# Substitutions in a nanobody directed at a Sel1 repeat protein

The surface this nanobody covers is a patch of helices and adjoining loops on a Sel1 repeat family protein from Stappiaceae. The helices present hydrophobic side chains alongside several glutamates, while a loop rich in small residues offers stretches of backbone. All structures and binding outcomes here are computed predictions, with no experimental measurements behind them.

Target sequence: MTVLQFDGVIHRHVKQNACEVESLLRRGLDAASGKAGACDLIEAHKWFNLAAMRGSTQAVRYRREVSQEMSNTEIAEAQRAARDWLSVH

Starting nanobody: EVQLVESGGGLVQPGGSLTLSCAASGSTFSIQMMAWYRQAPGKKRELVAGILRKGMAIYMDSVKGRFTISRDNAKNSVYLQMNSLRAEDTAVYYCAAHGRIGGENLRYWGQGTLVTVSS

In silico complex, binder last:
């Protein structure tokens, strides 16, 4: 195993994680903005939480912002939905 | 019932700026989010920017960094500051409000205001 092989594997892993984070961020923004016709903050918070778990500092900011629009009950439901999603994905 | 009235559209040169305004009236307590959409000739209406009641703002990628959405809750109004305008931004711009009544999601539309970006 060479340094180039390790560098290539690390680079590919970083690129795959960035693509996954961007997809999760977009799902969260689409949910919060009502792009599909309805504003769903519980769904938005779920996607931002999942992106934040993958290291996205932008998702941490979005999660904080959307939480200010939500009740504590709604936040708890969103947190549960994120945990449920992880348990089967 | 919510009524939305837009203003501020016009003709502007590329690189120019415009501010769109939208005032909401009626049963505004149900409004969770206000937004700007646009529709260019021959294209579908698309979301440009949205803003939640407490100020979280969301932008489509092509306008991020050039457009700024804001709201004044005391006036039930939303604004779109458009900078660095391009020919591709030419469209009818519609104000929208997203609300919930009786568990049903409702979306209200304004009449639209035309923005033309041309030399």
């Amino acid at each position: 195993m060479t340094v180039l092989q390790f560098d290539g594997v690390i680079h590919r892993h970083v690129k795959q994680n960035a693509c996954e984070v961007e997809s999760l961020l977009r799902r969260g923004l689409d949910a919060a903005s009502g792009k599909a016709g309805a504003c769903d903050l519980i769904e938005a918070h779920k996607w931002f939480n999942l992106a934040a778990m993958r290291g996205s500092t932008q998702a941490v900011r979005y999660r904080r912002e959307v939480s200010q629009e939500m009740s504590n009950t709604e936040i708890a439901e969103a947190q549960r939905a994120a945990r449920d999603w992880l348990s089967v994905h | 019932e919510v009524q939305l009235v837009e203003s501020g559209g016009g003709l502007v040169q590329p690189g120019g700026s415009l501010t769109l305004s939208c005032a909401a009236s009626g049963s505004t307590f149900s409004i969770q989010m206000m937004a700007w959409y646009r529709q260019a000739p021959g294209k579908k209406r698309e979301l440009v920017a949205g803003i939640l009641r407490k100020g979280m703002a969301i932008y489509m990628d092509s306008v991020k960094g050039r457009f700024t959405i804001s709201r004044d809750n005391a006036k039930n109004s939303v604004y779109l500051q458009m900078n660095s305008l391009r020919a591709e931004d030419t469209a009818v711009y519609y104000c929208a409000a997203h609300g919930r009544i009786g568990g049903e999601n409702l979306r209200y539309w304004g009449q639209g205001t035309l923005v033309t970006v041309s030399s």

Numbering runs sequentially along each chain and follows no antibody scheme. Every substitution is in the binder, and each mutant is compared with the baseline, the best design so far.

## Ile58Leu

The predicted change in binding for Ile58Leu is a decrease. In CDR2, Ile58 rests against target Leu29, Ala32 and Ser33. Leucine keeps the last two but loses Leu29, and binder Met56 parts from target Phe48. Since the side chains are isomers, the position of the branch probably matters. Ile58 stays.

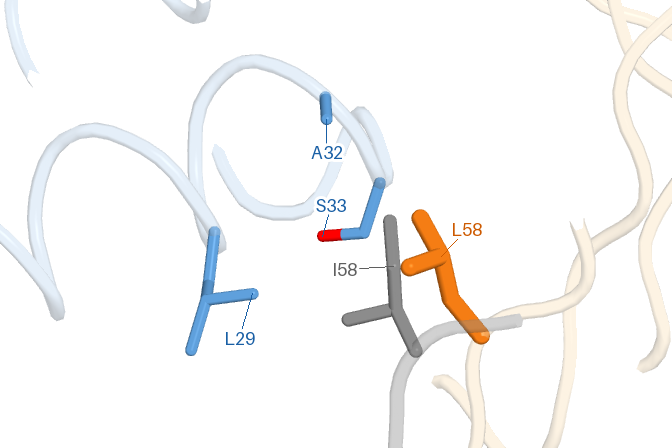
Ile58Leu beside target Leu29, Ala32 and Ser33, with the old side chain gray, the new one orange and target residues blue. In every panel, a dashed line is a polar contact in that particular model; some don't hold up in repeat predictions, and the text doesn't count them.

## Leu52Gly

Leu52Gly greatly weakens predicted affinity. Leu52, also in CDR2, lies against target Leu41 and Glu69, whereas the mutant cannot be placed reliably on the target. Glycine removes the hydrophobic side chain and loosens the backbone, either of which could be responsible. The baseline stands.

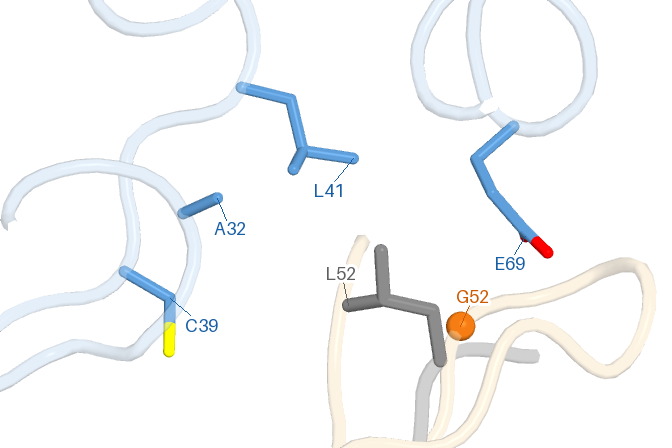
Leu52Gly with target Ala32, Cys39, Leu41 and Glu69.

## Lys54Arg

If Lys54Arg is made, the nanobody is expected to bind better. Both residues at this CDR2 position touch target Gln68 and Glu69 and hydrogen-bond to Glu69 through their own backbone. Arginine gives up lysine's hydrogen bond to the Gln68 backbone, but binder Met33 now meets target Cys39, and binder Leu47 meets target Lys35. The benefit may therefore come from how the whole nanobody sits. This mutant becomes the baseline.

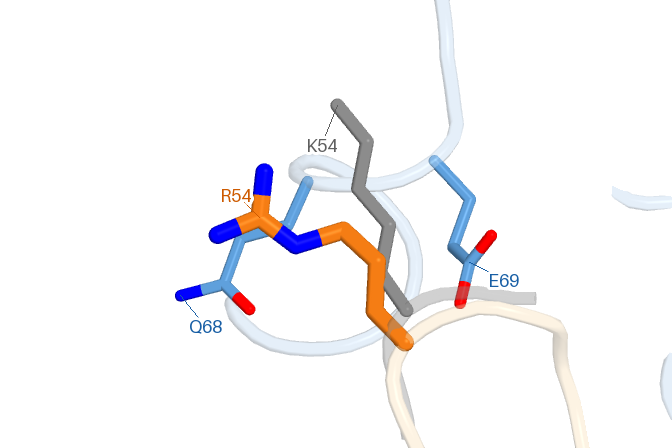
Lys54Arg with target Gln68 and Glu69.

## Leu52Gln

For Leu52Gln, the computed result is a large decrease in binding. Glutamine still touches target Glu69 and hydrogen-bonds to the backbone of target Ala32, but leaves target Leu41. Binder Arg53 loses its backbone hydrogen bond to Glu69, while binder His98 and Arg107 gain bonds to the target's loop backbone. The new polar contacts apparently cannot replace leucine's hydrophobic fit, and leucine stays.

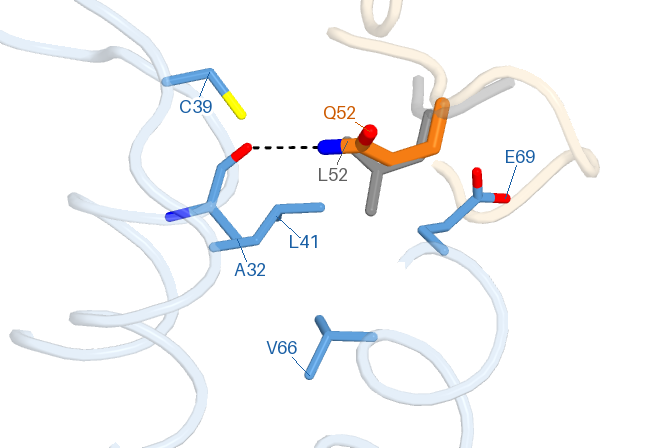
Leu52Gln with target Ala32, Leu41 and Glu69.

## Met56Thr

Met56Thr sharply lowers modelled affinity. Methionine extends from CDR2 to target Phe48, Tyr62, Glu65 and Val66, while threonine only grazes Glu65. Binder His98 and Arg107 again gain hydrogen bonds to the loop backbone, without making up the loss. Threonine is probably too short and polar for this largely hydrophobic patch, and Met56 is kept.

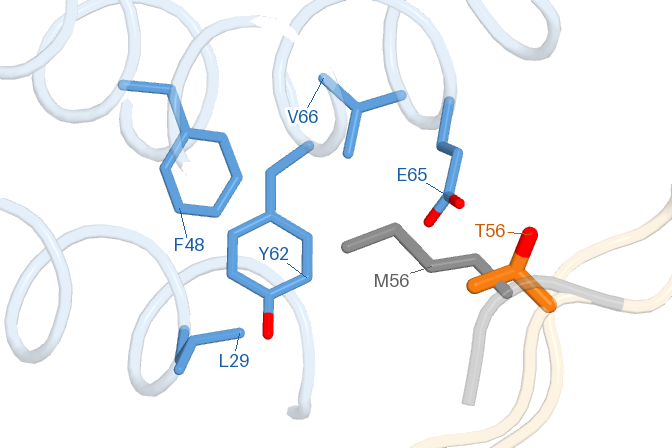
Met56Thr with target Phe48, Tyr62, Glu65 and Val66.

## Leu52Lys

With Leu52Lys, the nanobody is predicted to bind far worse. No dependable binding arrangement emerges, so the new contacts are unknown. A charged amine would plausibly be costly where leucine meets target Leu41. The substitution is dropped.

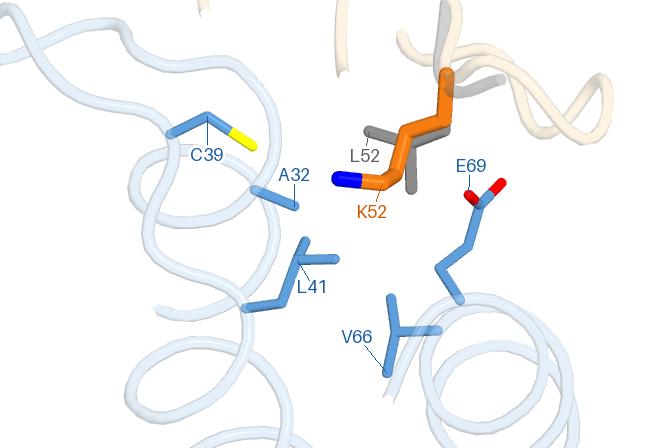
Leu52Lys laid onto the earlier design's pose, near target Leu41, Val66 and Glu69.

## Leu52Pro

The predicted effect of Leu52Pro is a large decrease in binding. Its placement on the target is also uncertain. Proline is nonpolar, but its ring restricts the backbone and lacks leucine's reach, suggesting that nonpolar character alone is insufficient. The baseline is unchanged.

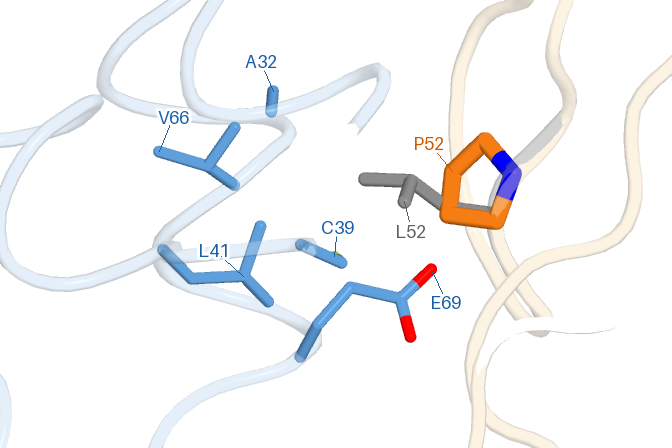
Leu52Pro superimposed on the earlier design's pose, near target Leu41, Val66 and Glu69.

## Arg54Leu

Arg54Leu leaves predicted affinity about as it is. Leucine preserves the contacts with target Gln68 and Glu69, including the backbone hydrogen bond, although binder Leu47 separates from target Lys35. A positive charge thus seems unnecessary here, even beside a glutamate. With no clear gain, Arg54 remains.

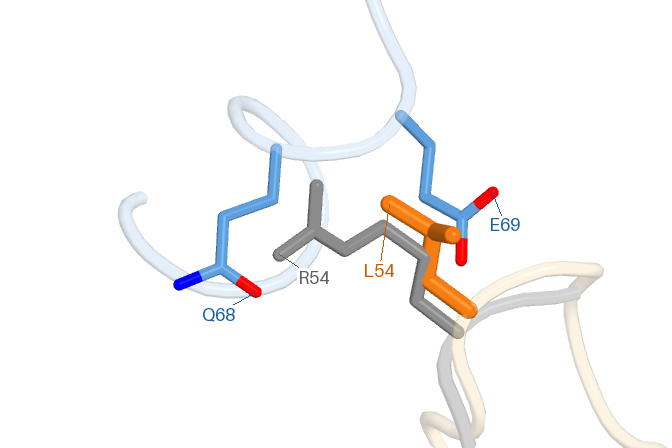
Arg54Leu with target Gln68 and Glu69.

## Asn105Ile

If Asn105Ile is made, binding is expected to worsen. Either side chain at this CDR3 position touches target Ala38, and the mutant adds a hydrogen bond from binder Arg107 to the backbone of target Gly37. These contacts do not explain the decline. Asn105 is retained.

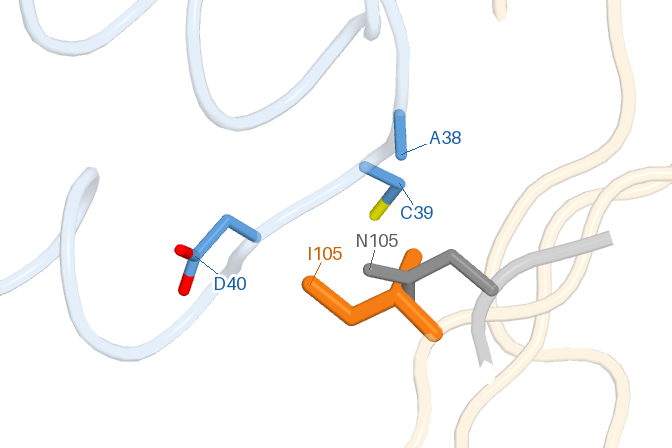
Asn105Ile with target Ala38, Cys39 and Asp40.

## Leu52His

The computed change for Leu52His is a steep fall in binding. The model gives no trustworthy arrangement to compare with leucine's contacts at target Leu41 and Glu69. A flat, polar ring may fit poorly in a space suited to an aliphatic chain. Leu52 stays.

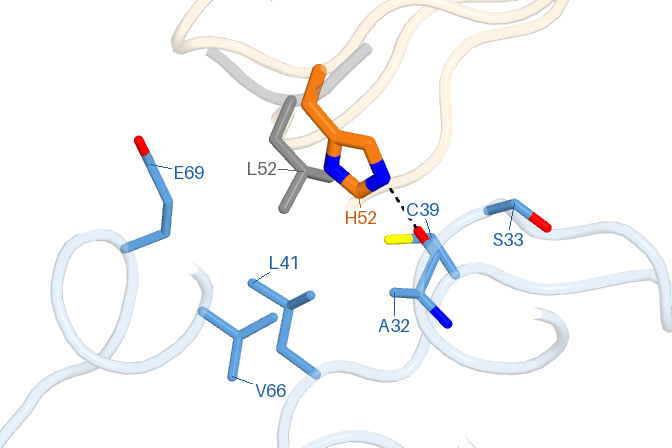
Leu52His with target Ala32, Leu41, Val66 and Glu69.

## Arg107Tyr

Arg107Tyr greatly weakens predicted affinity. Arg107 in CDR3 lies against target Gly37, and tyrosine keeps that contact while adding a hydrogen bond to its backbone. The loss of arginine's charge or flexibility may matter, but the contacts reveal no cause. The baseline keeps arginine.

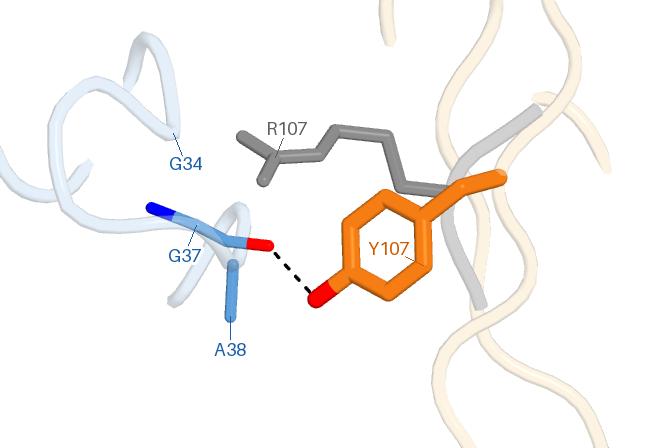
Arg107Tyr with target Gly34, Gly37 and Ala38.

## Gln32Arg

With Gln32Arg, the nanobody is predicted to bind better. Gln32 in CDR1 touches target Cys39, whereas the longer, positively charged arginine forms a salt bridge with target Glu74. This pairing is the likeliest source of the gain.

Other contacts shift too. Binder Leu52 trades target Leu41 for Val66, and binder Arg107 hydrogen-bonds to the backbone of target Gly37. Target Glu69 loses its bond with the binder's Arg53 backbone and its packing against Arg54. The baseline is now Gln32Arg/Lys54Arg.

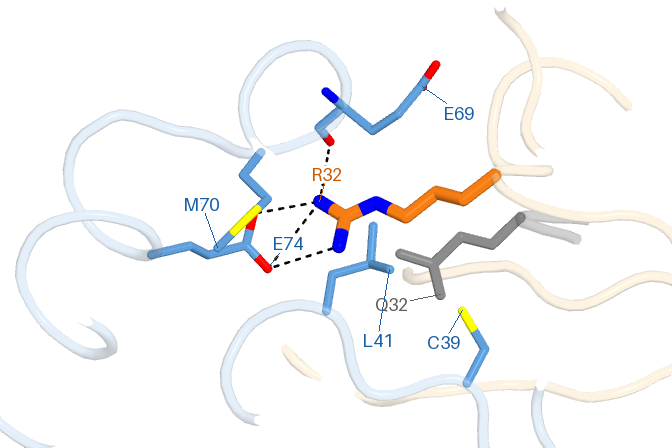
Gln32Arg with target Cys39, Leu41, Glu69 and Glu74.

## His98Leu

For His98Leu, the modelled change in binding is a decrease. Both residues at this CDR3 position contact target Cys39. In the mutant, binder Leu52 moves from target Val66 back to Leu41, which binder Arg32 also touches, and binder Met33 reaches target Ala32. Nothing here clearly accounts for the loss. His98 stays.

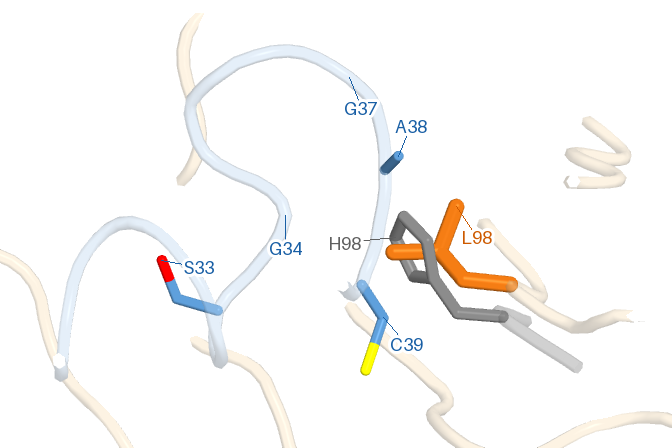
His98Leu with target Gly34, Gly37 and Cys39.

## Leu52Lys on the Gln32Arg/Lys54Arg baseline

Leu52Lys severely weakens predicted affinity on this baseline too. Leucine now lies against target Val66, while the lysine mutant again cannot be positioned with confidence. A charge still appears unwelcome among these hydrophobic neighbours, and the mutant is set aside.

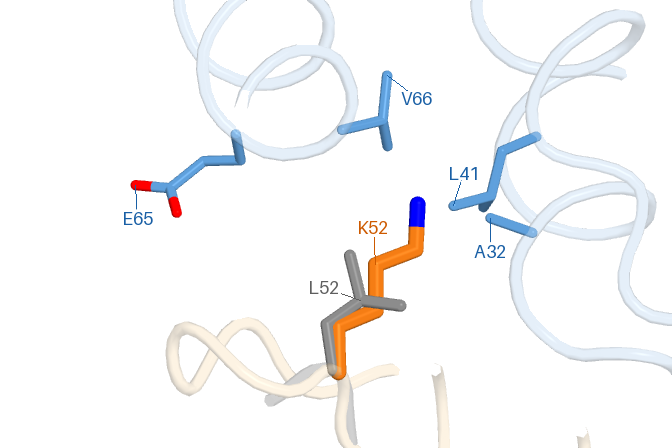
Leu52Lys laid onto the earlier design's pose, near target Leu41, Glu65 and Val66.

## Leu52Ile

If Leu52Ile is made, the nanobody is expected to bind about equally well. Isoleucine touches target Glu65 in place of Val66. Binder Arg32 and Arg107 pick up target Leu41 and Ala38 respectively, while binder Arg54 loses its backbone bond to target Glu69 and binder Met60 leaves target Lys35. A branched aliphatic chain of the same size appears sufficient, but offers no advantage, so Leu52 remains.

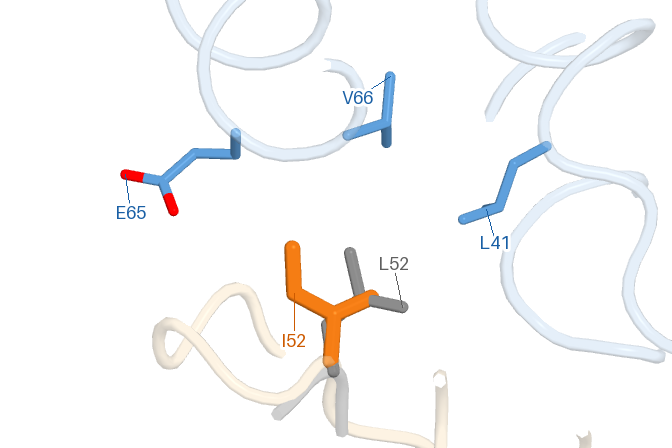
Leu52Ile with target Leu41, Glu65 and Val66.

## Leu52Arg

The predicted result of Leu52Arg is a large drop in binding. No reliable complex shows what replaces leucine's contact with target Val66. Despite the nearby glutamates, arginine is probably too long and polar for this space. The baseline holds.

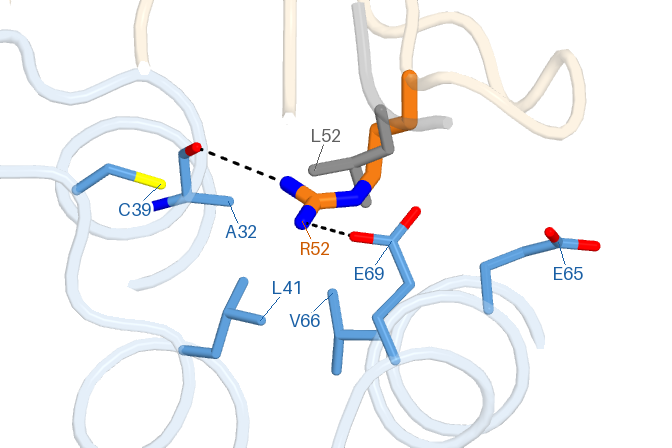
Leu52Arg with target Leu41, Glu65, Val66 and Glu69.

## Met33Ser

Met33Ser leaves computed affinity essentially unchanged. Binder Met33 in CDR1 rests on target Ser33 and Cys39, whereas the new serine only brushes target Ala32 and Cys39. Binder Met60 also leaves target Lys35. Gains elsewhere may compensate, as binder Arg32 reaches target Leu41 and binder Arg53 and Arg54 recover their lost contacts with target Glu69. The substitution is not carried forward.

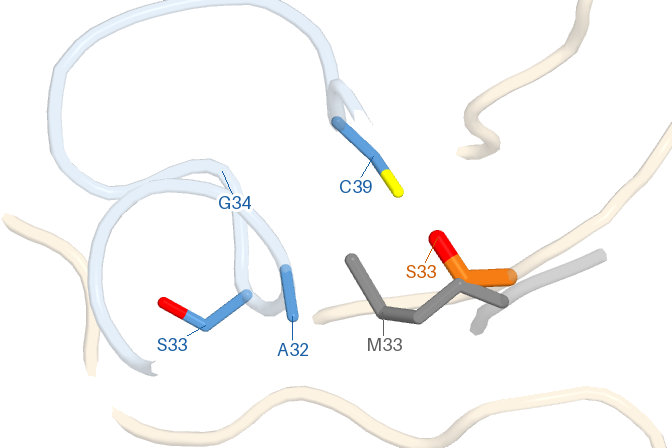
Binder Met33Ser with target Ala32, Ser33, Gly34 and Cys39.

## Met33Leu

With Met33Leu, the nanobody is predicted to bind better. Leucine maintains methionine's contacts with target Ser33 and Cys39. Binder Arg53 regains its backbone bond to target Glu69 and binder Arg54 its packing there, although binder Leu52 leaves target Val66. Serine restores the same Glu69 contacts, so leucine's advantage may lie in doing so while still filling its own site. This mutant becomes the baseline.

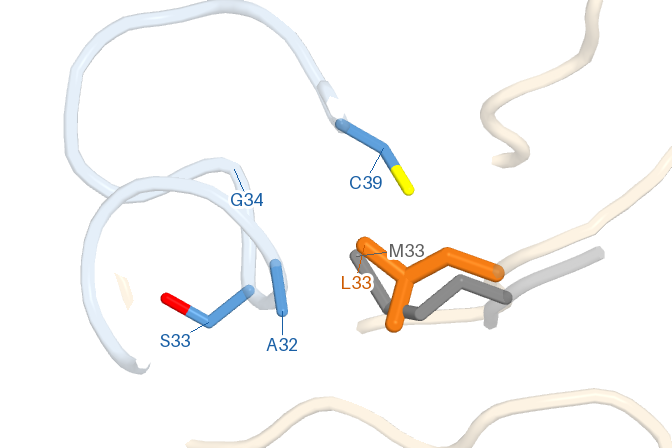
Binder Met33Leu with target Ala32, Ser33, Gly34 and Cys39.

## Gln32Arg/Met33Leu/Lys54Arg

The best design of the series is Gln32Arg/Met33Leu/Lys54Arg. It is predicted to bind far better than the starting nanobody, and its interface is modelled with confidence.

Final nanobody: EVQLVESGGGLVQPGGSLTLSCAASGSTFSIRLMAWYRQAPGKKRELVAGILRRGMAIYMDSVKGRFTISRDNAKNSVYLQMNSLRAEDTAVYYCAAHGRIGGENLRYWGQGTLVTVSS

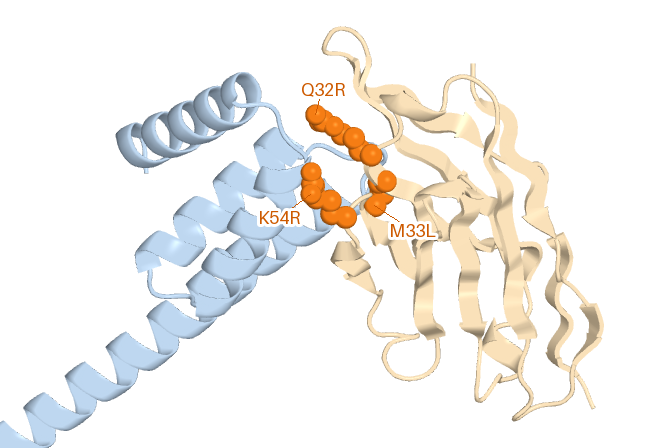
The final complex, with the target pale blue, the binder pale orange and the Gln32Arg/Met33Leu/Lys54Arg side chains as orange spheres.

## What this target wants from a binder

Against the helices, the predictions favor hydrophobic CDR2 side chains of particular shapes. Binder position 52, beside target Leu41 and Glu69 in the final model, calls for leucine or isoleucine. Methionine at 56 has the length to reach target Tyr62, and isoleucine at 58 spans target Leu29, Ala32 and Ser33. Position 54 hydrogen-bonds to target Glu69 through its backbone. Arginine is preferred to lysine there, and leucine does about as well as arginine.

In CDR1, the predictions favor arginine at 32, paired with target Glu74, which also forms a salt bridge with binder Arg100. Leucine is preferred at 33, against target Ser33 and Cys39. Along the target's loop, they favor keeping the binder's polar CDR3 residues His98, Asn105 and Arg107, although each is compared with only one alternative.

The largest predicted penalties come from glycine, proline, glutamine, histidine, lysine or arginine at 52, threonine at 56 and tyrosine at 107. Several of these mutants gain hydrogen bonds, so an added bond is a poor reason to give up a side chain that already fits.